Sequence edits to a minibinder against a DUF7673 domain-containing protein from Pseudomonadota

Target sequence: MNESTRTDQVASLEKLLRIATQSDTGQARVIATVLASCYNGYRFKVDLTDLRLLDTDLLEHVINVLRLDHSPVQEVHRYFKNGGQIWEQMIKDWGLEKPRRARD

Starting binder sequence: SFSWYRALSKEVRARFFDFNVKYSLSDDPEEVLEFLRSILEGMSLEEVEEMFNGFVAMVEEDEDPLDEEEAELVEEIKSVFLEAIKEKQ

The two are predicted to dock like this:
Amino acid sequence: MNESTRTDQVASLEKLLRIATQSDTGQARVIATVLASCYNGYRFKVDLTDLRLLDTDLLEHVINVLRLDHSPVQEVHRYFKNGGQIWEQMIKDWGLEKPRRARD
Amino acid sequence: SFSWYRALSKEVRARFFDFNVKYSLSDDPEEVLEFLRSILEGMSLEEVEEMFNGFVAMVEEDEDPLDEEEAELVEEIKSVFLEAIKEKQ
């Protein structure tokens, strides 16, 4: 049961990561912020009202990733070879290290 | 930081991402190798070389040590790249 559910959740993680790393849309940026926050909640915060920008199918994938990370068996980036490098490049590409927090 | 990933062209980076997902998530080494062969079939020599250099850099910069099975698969992946390079020359 949980293994098949986790499999679906990991598939959602893969899909969102593909969008966040290979698209340059407003929705891709929101997805990148969600993935960055799952990766390091101290460095990155998510404005939950930004989720209103997501198409319904993308929101469902975000929810699946949150379920995956709610009871994690490992960090989100550990699902991918060199996941940390992939996430740090995504963060840099979107300029997420330059956050509203630093200005507040 | 890993400048090798940024140096990849957009098209090669997308294909590298697809390969890395298969490599990361598949339980079957043969599935990984066959998927790689299929990706390389449609690529130019320069793109294959670019992707190969990226793979080598990724493995060399990986912080986690490889166990014997992982090391064997890495060598098989390198062999698939080298074979493709030879075929496209």
């Amino acid at each position: 049961m949980n293994e098949s559910t986790r499999t679906d959740q990991v598939a959602s993680l893969e899909k969102l990561l593909r969008i966040a790393t290979q698209s340059d849309t407003g929705q891709a940026r929101v997805i990148a912020t969600v993935l960055a926050s799952c990766y390091n909640g101290y460095r990155f915060k998510v404005d939950l009202t930004d989720l209103r920008l997501l198409d319904t199918d993308l929101l469902e994938h975000v929810i699946n990733v949150l379920r995956l990370d709610h009871s994690p068996v490992q960090e989100v980036h550990r699902y991918f070879k060199n996941g940390g490098q992939i996430w740090e490049q995504m963060i840099k590409d979107w300029g997420l290290e330059k956050p509203r927090r630093a200005r507040d | 930081s890993f400048s090798w990933y940024r140096a990849l062209s957009k098209e090669v980076r997308a294909r590298f991402f697809d390969f890395n997902v298969k490599y990361s998530l598949s339980d079957d080494p043969e599935e990984v190798l066959e998927f790689l062969r299929s990706i390389l079939e449609g690529m130019s020599l320069e793109e294959v070389e670019e992707m190969f250099n990226g793979f080598v850099a990724m493995v060399e910069e990986d912080e986690d040590p490889l166990d014997e099975e992982e090391a064997e698969l890495v060598e098989e992946i390198k062999s698939v790249f080298l074979e493709a390079i030879k075929e496209k020359q």

All structures here are computed, and the effect of each edit is inferred from those predictions, not measured.

Design 1. R6G on the binder: predicted binding is far up on the starting design. Arg6, in the binder's N-terminal loop, holds its positive charge close to that of target Lys92. Gly6 has no side chain and only grazes target Gln89, while its binder neighbours gain contacts, Trp4 against target Asn82 and Tyr5 against target Ile86. Removing the repulsion probably helps, and glycine's flexibility may also let the loop settle onto the target. R6G is carried forward.

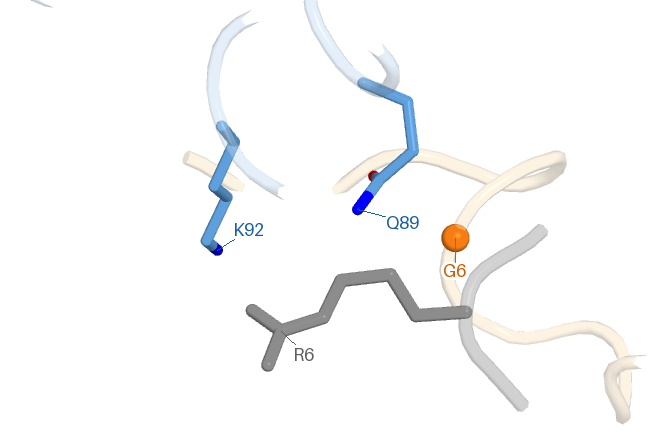
R6G near target Gln89 and Lys92, with the old side chain in gray, the new one in orange and target residues in blue. Each close-up shows one of several predicted models, with close polar atoms joined by dashes; only those that persist from model to model count as bonds in the text.

Design 2. The binder bearing S24L is predicted to stick to the target far worse than the best design so far. Ser24, in the binder's first helix, rests against target Phe80 and hydrogen bonds to the backbone of target Lys81. Leu24 still meets Phe80 but has no hydroxyl, and the bond is gone. Nearby, binder Asn20 and Tyr23 lose their hold on Lys81, and binder Leu25 leaves target Val10. New contacts from binder Tyr5 and Asp62 do not compensate. The site appears to need a small polar residue that lets the helix lie close to the target's loop.

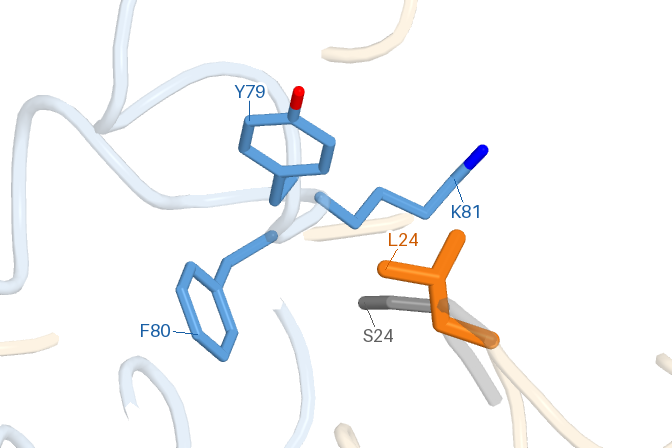
S24L with target Tyr79, Phe80 and Lys81.

Design 3. Where R13L/F17W/D64E is made, the binder's predicted affinity falls sharply. In the first helix, Arg13 forms a salt bridge with target Asp93, whereas Leu13 merely brushes target Gln22. Trp17 keeps the packing of Phe17 against target Leu17 and Arg18, reaches target Ile86 and hydrogen bonds to target Glu14. In a binder loop, Glu64 preserves the salt bridge that Asp64 makes with target Arg78. Binder Trp4 and Tyr5 lose the contacts gained in design 1. The missing bridge to Asp93 is a plausible cause, but this design cannot separate the three edits.

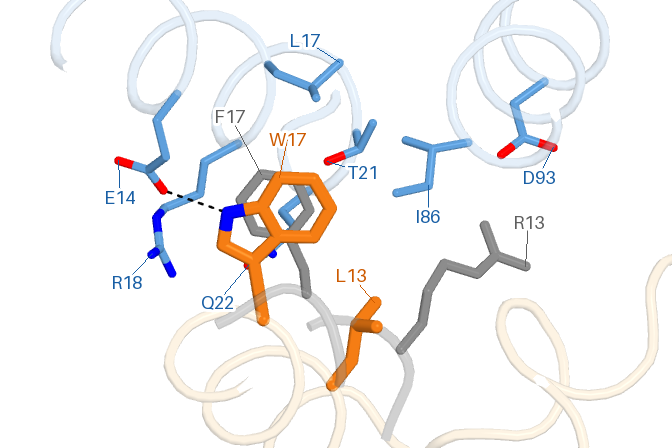
F17W and R13L among target Glu14, Leu17, Arg18, Thr21, Gln22, Ile86 and Asp93.

Design 4. G6R/E11D/K22P on the binder: predicted binding is far below the best design so far. The complex is too uncertain for new contacts to be read. Binder Glu11 and Lys22 have no consistent contact with the target beforehand, but proline at position 22 could distort the first helix, since it cannot donate a backbone hydrogen bond. G6R also restores the charge removed in design 1. Either could contribute.

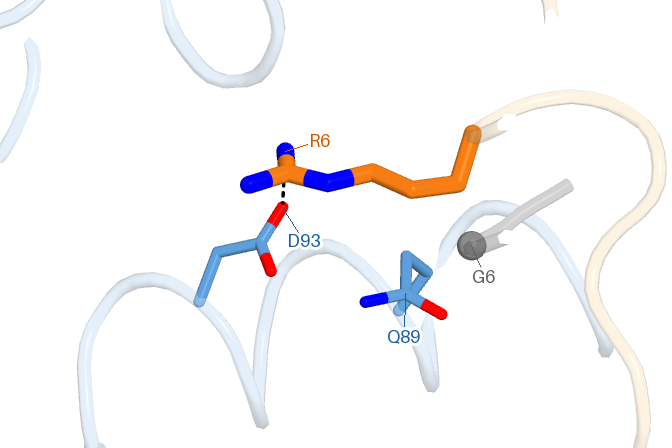
G6R with target Gln89 and Asp93.

Design 5. The binder bearing R13W is expected to hold the target less well than the best design so far. Trp13 packs against target Thr21 and Gln22, giving up the salt bridge from Arg13 to target Asp93. Binder Trp4 also comes away from target Asn82, and binder Val21 from target Phe80. With the edit made alone, it seems that a large neutral ring is a poor substitute for a positive charge that can reach Asp93.

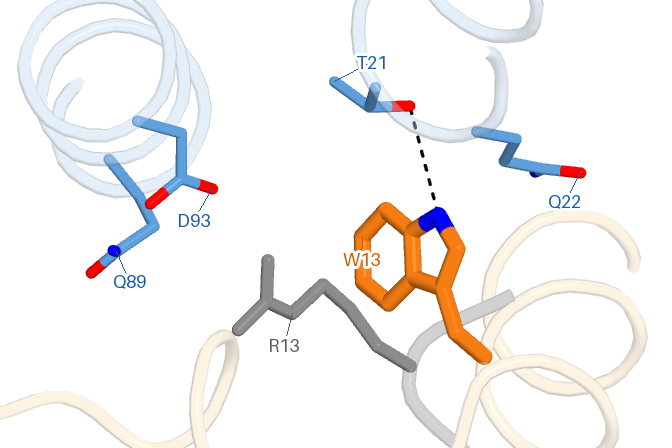
R13W with target Thr21, Gln22, Gln89 and Asp93.

Design 6. Where F17L/V21Q/M58L is made, modelled affinity slips. Binder Leu17 lies against target Thr21 and Ile86, abandoning the contacts of Phe17 with target Leu17 and Arg18. Binder Gln21 keeps the packing of Val21 on target Glu14 and Phe80 and adds a hydrogen bond to Arg18. In the binder's third helix, Met58 touches target Lys81 and Asn82, but the shorter Leu58 reaches only Asn82. The lost packing may outweigh the new bond, though no edit can be singled out.

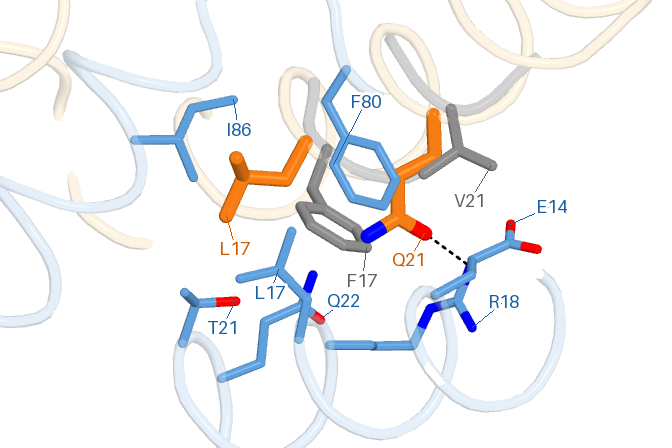
F17L and V21Q among target Glu14, Leu17, Arg18, Thr21, Gln22, Phe80 and Ile86.

Design 7. G6L/R13M/E70Y on the binder: computed binding is far down against the best design so far. No reliable placement on the target emerges, so only the former contacts can be discussed. The edits remove the salt bridges from binder Arg13 to target Asp93 and from Glu70, in the binder's fourth helix, to target Lys81. They also put a bulky side chain at loop position 6. How the loss divides among them is unknown.

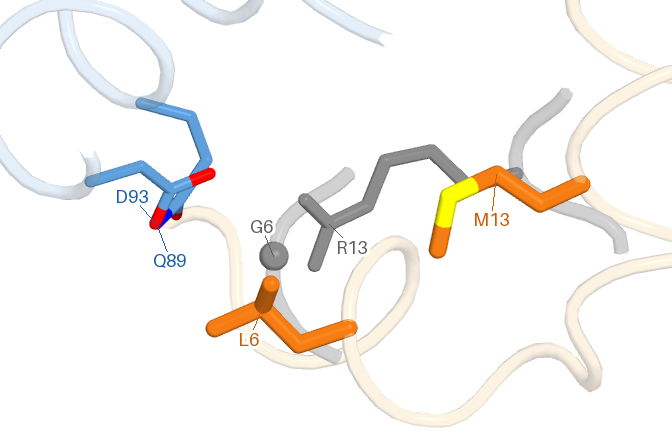
R13M and G6L with target Gln89 and Asp93.

Design 8. The binder bearing N20Y is predicted to stick less well than the best design so far. Asn20, in the first helix, hydrogen bonds to the backbone of target Lys81. Tyr20 also makes such a bond and adds packing against target Phe80, Lys81 and Ile86. Elsewhere, binder Ser3 and Phe17 gain contacts, but binder Trp4 loses target Asn82 and binder Val21 loses Phe80. The richer local contacts do not explain the decline; perhaps the rigid ring fits only by displacing its neighbours.

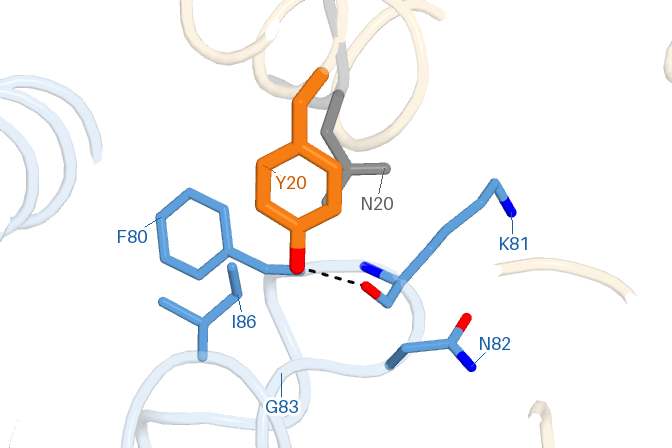
N20Y with target Phe80, Lys81, Asn82, Gly83 and Ile86.

Design 9. Where G6N is made, the binder's predicted affinity drops. Gly6 hardly meets target Gln89, while Asn6 both packs against it and hydrogen bonds to it. The only contact lost is a distant one, between binder Val21 and target Phe80. Asparagine is neutral, so charge repulsion cannot account for this result. Glycine outperforming both arginine and asparagine suggests that the loop benefits from its small size or backbone freedom.

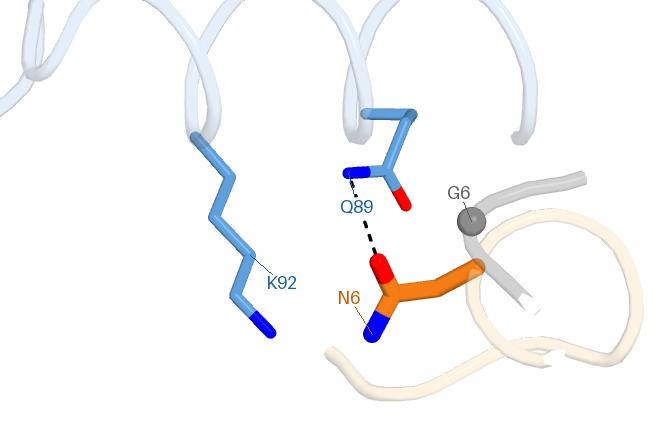
G6N with target Gln89 and Lys92.

Design 10. F17I/V21E/D64F on the binder: predicted binding is far down on the best design so far. The prediction settles on no dependable arrangement of the complex. Ile17 replaces the aromatic ring that lies on target Leu17 and Arg18, and Phe64 cannot form the salt bridge from Asp64 to target Arg78. Glu21 puts a negative charge where Val21 touches target Glu14, inviting repulsion. Each is a possible liability, and none is tested separately here.

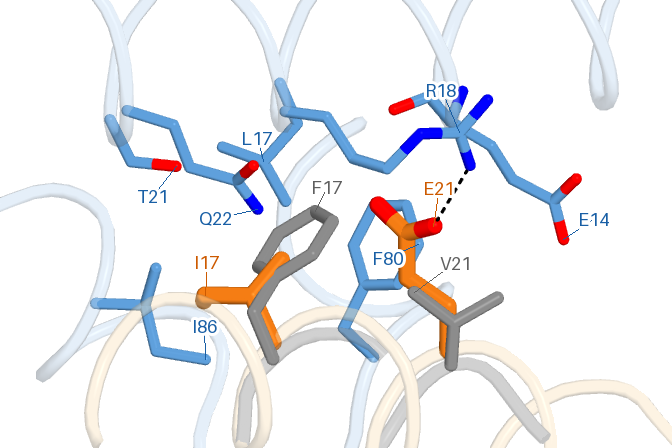
V21E and F17I with target Glu14, Leu17, Arg18, Thr21, Gln22, Phe80 and Ile86.

Design 11. The binder bearing F17W is modelled as sticking worse than the best design so far. Trp17 retains target Leu17 and Arg18, spreads onto target Glu14, Phe80 and Ile86, and hydrogen bonds to Glu14. However, binder Tyr5 loses Ile86 and binder Val21 loses Phe80, so the larger ring may be taking over surface that other binder residues already cover. The decline is milder than in design 3, suggesting that R13L, D64E or both add to the loss there.

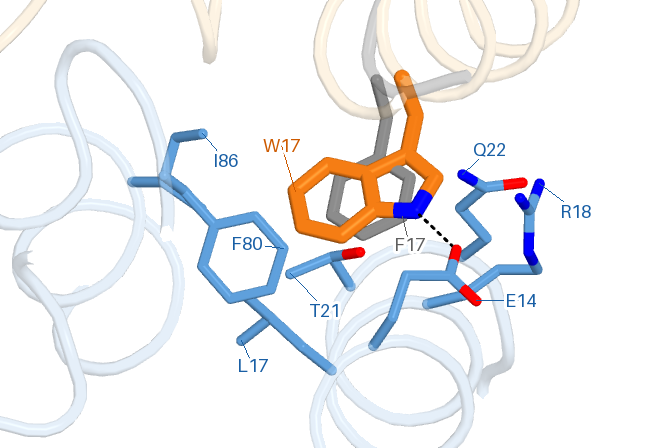
F17W among target Glu14, Leu17, Arg18, Thr21, Gln22, Phe80 and Ile86.

Design 12. Where N20Q is made, the binder's predicted affinity climbs. Gln20 gives up the hydrogen bond from Asn20 to the backbone of target Lys81 and instead packs against target Ile86. Binder Tyr5 gains contact with target Gln85, and binder Asp62 forms a salt bridge with Lys81. Tyr20 also reaches Ile86 in design 8, so that contact is not sufficient; a slender, flexible side chain probably gets there without crowding its neighbours. N20Q joins R6G in the best design so far.

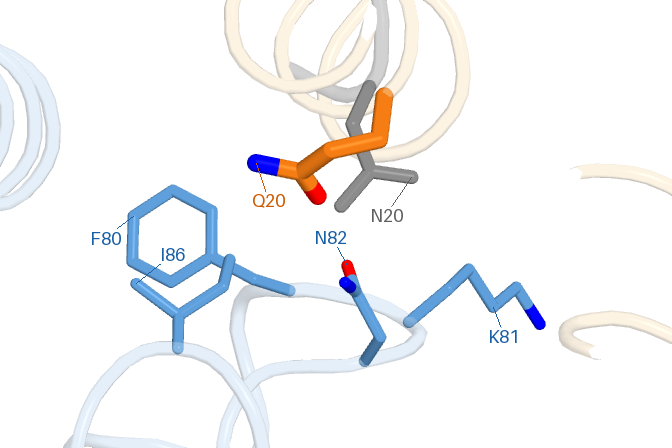
N20Q with target Phe80, Lys81, Asn82 and Ile86.

Design 13. A7N on the binder: predicted binding is about level with the best design so far. Neither Ala7 nor Asn7 makes a lasting contact with the target, although the position directly follows Gly6 in the N-terminal loop. A side chain away from the interface plausibly has little to contribute. The edit is not kept.

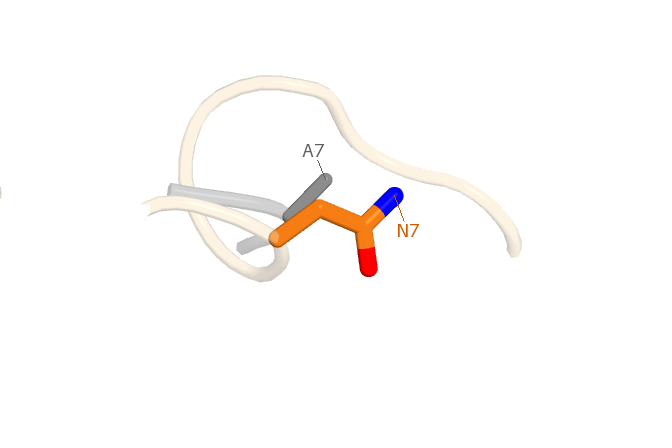
A7N, with no target residue close enough to be drawn.

Design 14. The binder bearing F17L is expected to stick far worse than the best design so far. Phe17 now spans target Leu17, Arg18 and Ile86, whereas the binder's Leu17 touches only Arg18. Binder Ala14 picks up target Gln22, and binder Gln20 bonds to the backbone of target Lys81, without making up the difference. Leucine is hydrophobic too, but it appears too small to cover this patch as the flat ring does.

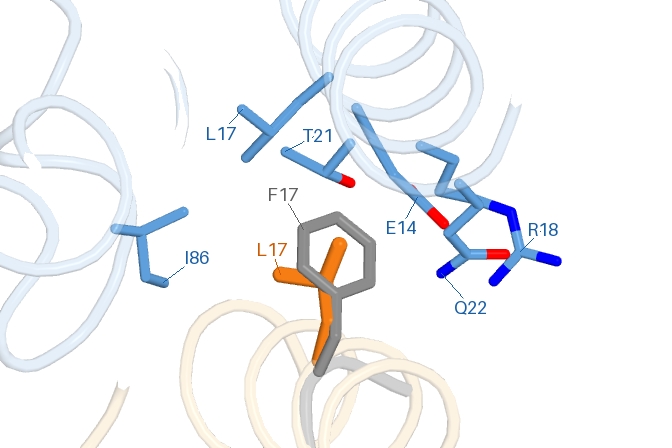
F17L among target Glu14, Leu17, Arg18, Thr21, Gln22 and Ile86.

Design 15. Where E70R is made, predicted affinity is essentially preserved. Binder Glu70 forms a salt bridge with target Lys81, and Arg70 turns that attraction into a close pairing of like charges. The contacts would suggest a penalty, yet none is evident. Perhaps these long side chains are exposed enough for water to screen them, leaving the bridge of little value. Glu70 stays.

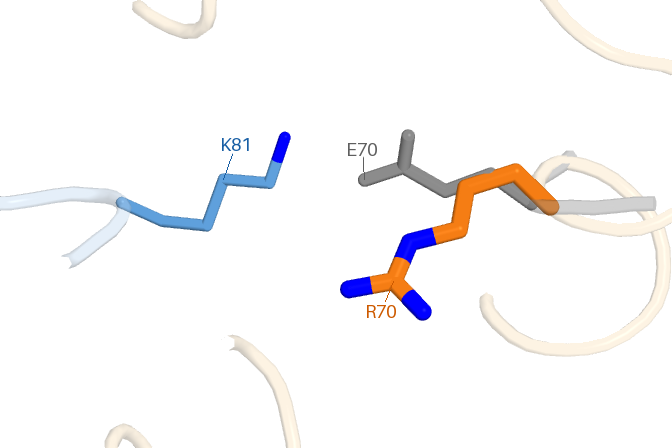
E70R beside target Lys81.

Design 16. Y5F on the binder: computed binding is far below the best design so far. Tyr5, in the N-terminal loop, lies along target Gln85, Ile86 and Gln89. Phe5 lacks only the hydroxyl, yet retains just Gln89. Binder Arg13 also loses its packing on Gln89, and binder Phe17 leaves Ile86. No hydrogen bond from Tyr5 to the target is seen, so the hydroxyl's role is uncertain. It may help position the ring and, through it, the surrounding side chains.

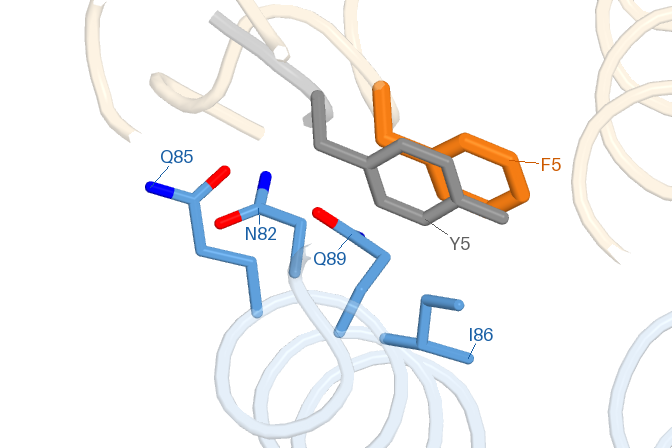
Y5F with target Asn82, Gln85, Ile86 and Gln89.

Design 17. The binder bearing F17N is predicted to hold the target much more weakly than the best design so far. Asn17 only skims target Thr21, Gln22 and Ile86, and the packing of Phe17 on target Leu17, Arg18 and Ile86 is gone. Binder Ala14 gains packing and a backbone hydrogen bond with Gln22. A short amide is probably a poor match for this largely nonpolar patch. With leucine and tryptophan also falling short, both size and shape seem to favor phenylalanine.

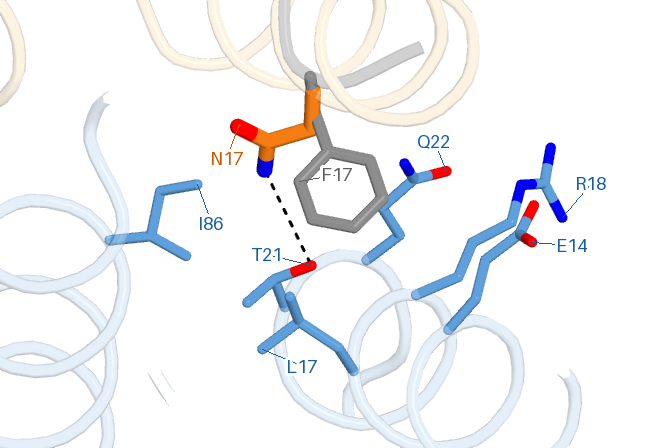
F17N among target Glu14, Leu17, Arg18, Thr21, Gln22 and Ile86.

Design 18. Where W4H/E61T/D62E is made, modelled affinity falls steeply. Binder Trp4 packs against target Asn82 and Gln85 and hydrogen bonds to Gln85, while the smaller His4 scarcely reaches Gln85. At the end of the binder's third helix, Thr61 keeps the hydrogen bond of Glu61 to Gln85 and adds one to Asn82. Binder Glu62 loses the salt bridge from Asp62 to target Lys81, and binder Met58 comes off Lys81 too. Reduced packing at position 4 is a reasonable suspect, but the edits are not separated.

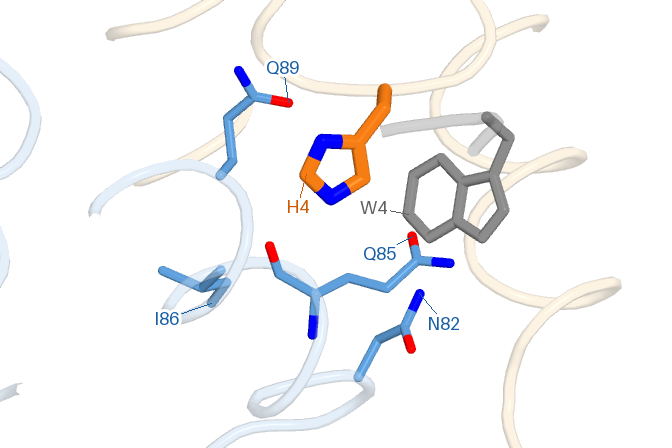
W4H with target Asn82, Gln85, Ile86 and Gln89.

Design 19. S3D/K22V/E72A on the binder: predicted binding is up on the best design so far. Ser3, in the N-terminal loop, has no regular partner, whereas Asp3 forms a salt bridge with target Lys92, the residue that Arg6 faces in the starting design. Binder positions 22 and 72 make no sustained target contact before or after. The gain comes despite binder Trp4 losing its hydrogen bond to target Gln85, Val21 leaving target Phe80 and Asp62 losing its bridge to target Lys81. The new charge pair is the most direct explanation, though K22V and E72A could act through the binder's own fold. All three edits are kept.

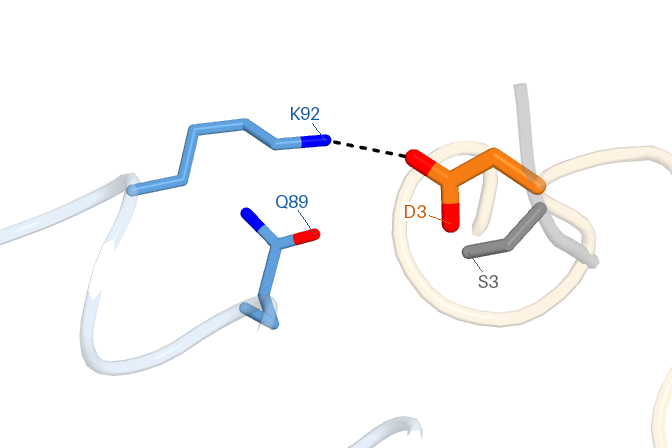
S3D with target Gln89 and Lys92.

The best design overall is design 19, which carries S3D/R6G/N20Q/K22V/E72A. Its interface is modelled with confidence, and its predicted binding is far better than that of the start.

Final binder sequence: SFDWYGALSKEVRARFFDFQVVYSLSDDPEEVLEFLRSILEGMSLEEVEEMFNGFVAMVEEDEDPLDEEEAALVEEIKSVFLEAIKEKQ

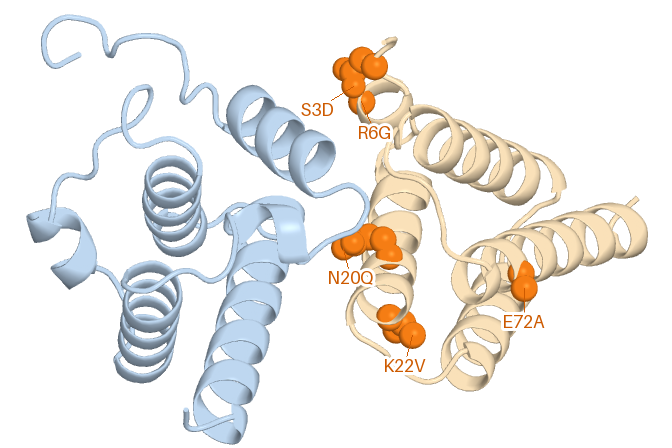
The whole final complex, with the target in pale blue, the binder in pale orange and the side chains that differ from the start as orange spheres.

Against this target, the predictions favor an interface carried mainly by the binder's N-terminal loop and first helix. In the loop, they favor tyrosine at position 5 along target Gln85, Ile86 and Gln89, and glycine at 6. An acid at 3 facing target Lys92 and tryptophan at 4 against target Asn82 and Gln85 also appear useful, though both are tested only alongside other edits.

In the helix, they favor arginine at 13 to pair with target Asp93, and phenylalanine at 17 across target Leu17, Arg18 and Ile86. Position 20 does best with a flexible glutamine against target Phe80 and Ile86, and position 24 with a small serine that bonds to the backbone of target Lys81. Binder Asp18, Val21, Tyr23, Leu25, Met58 and Glu61 add contacts whose individual worth is untested, while positions 7 and 70 tolerate the substitutions tried.

The predictions argue against positive charge near target Lys92, bulky side chains at binder positions 6, 20 and 24, and replacing Tyr5, Arg13 or Phe17, even with a close relative in the case of the two aromatic residues. Extra contacts at an edited position often accompany weaker predicted binding when other binder residues lose theirs.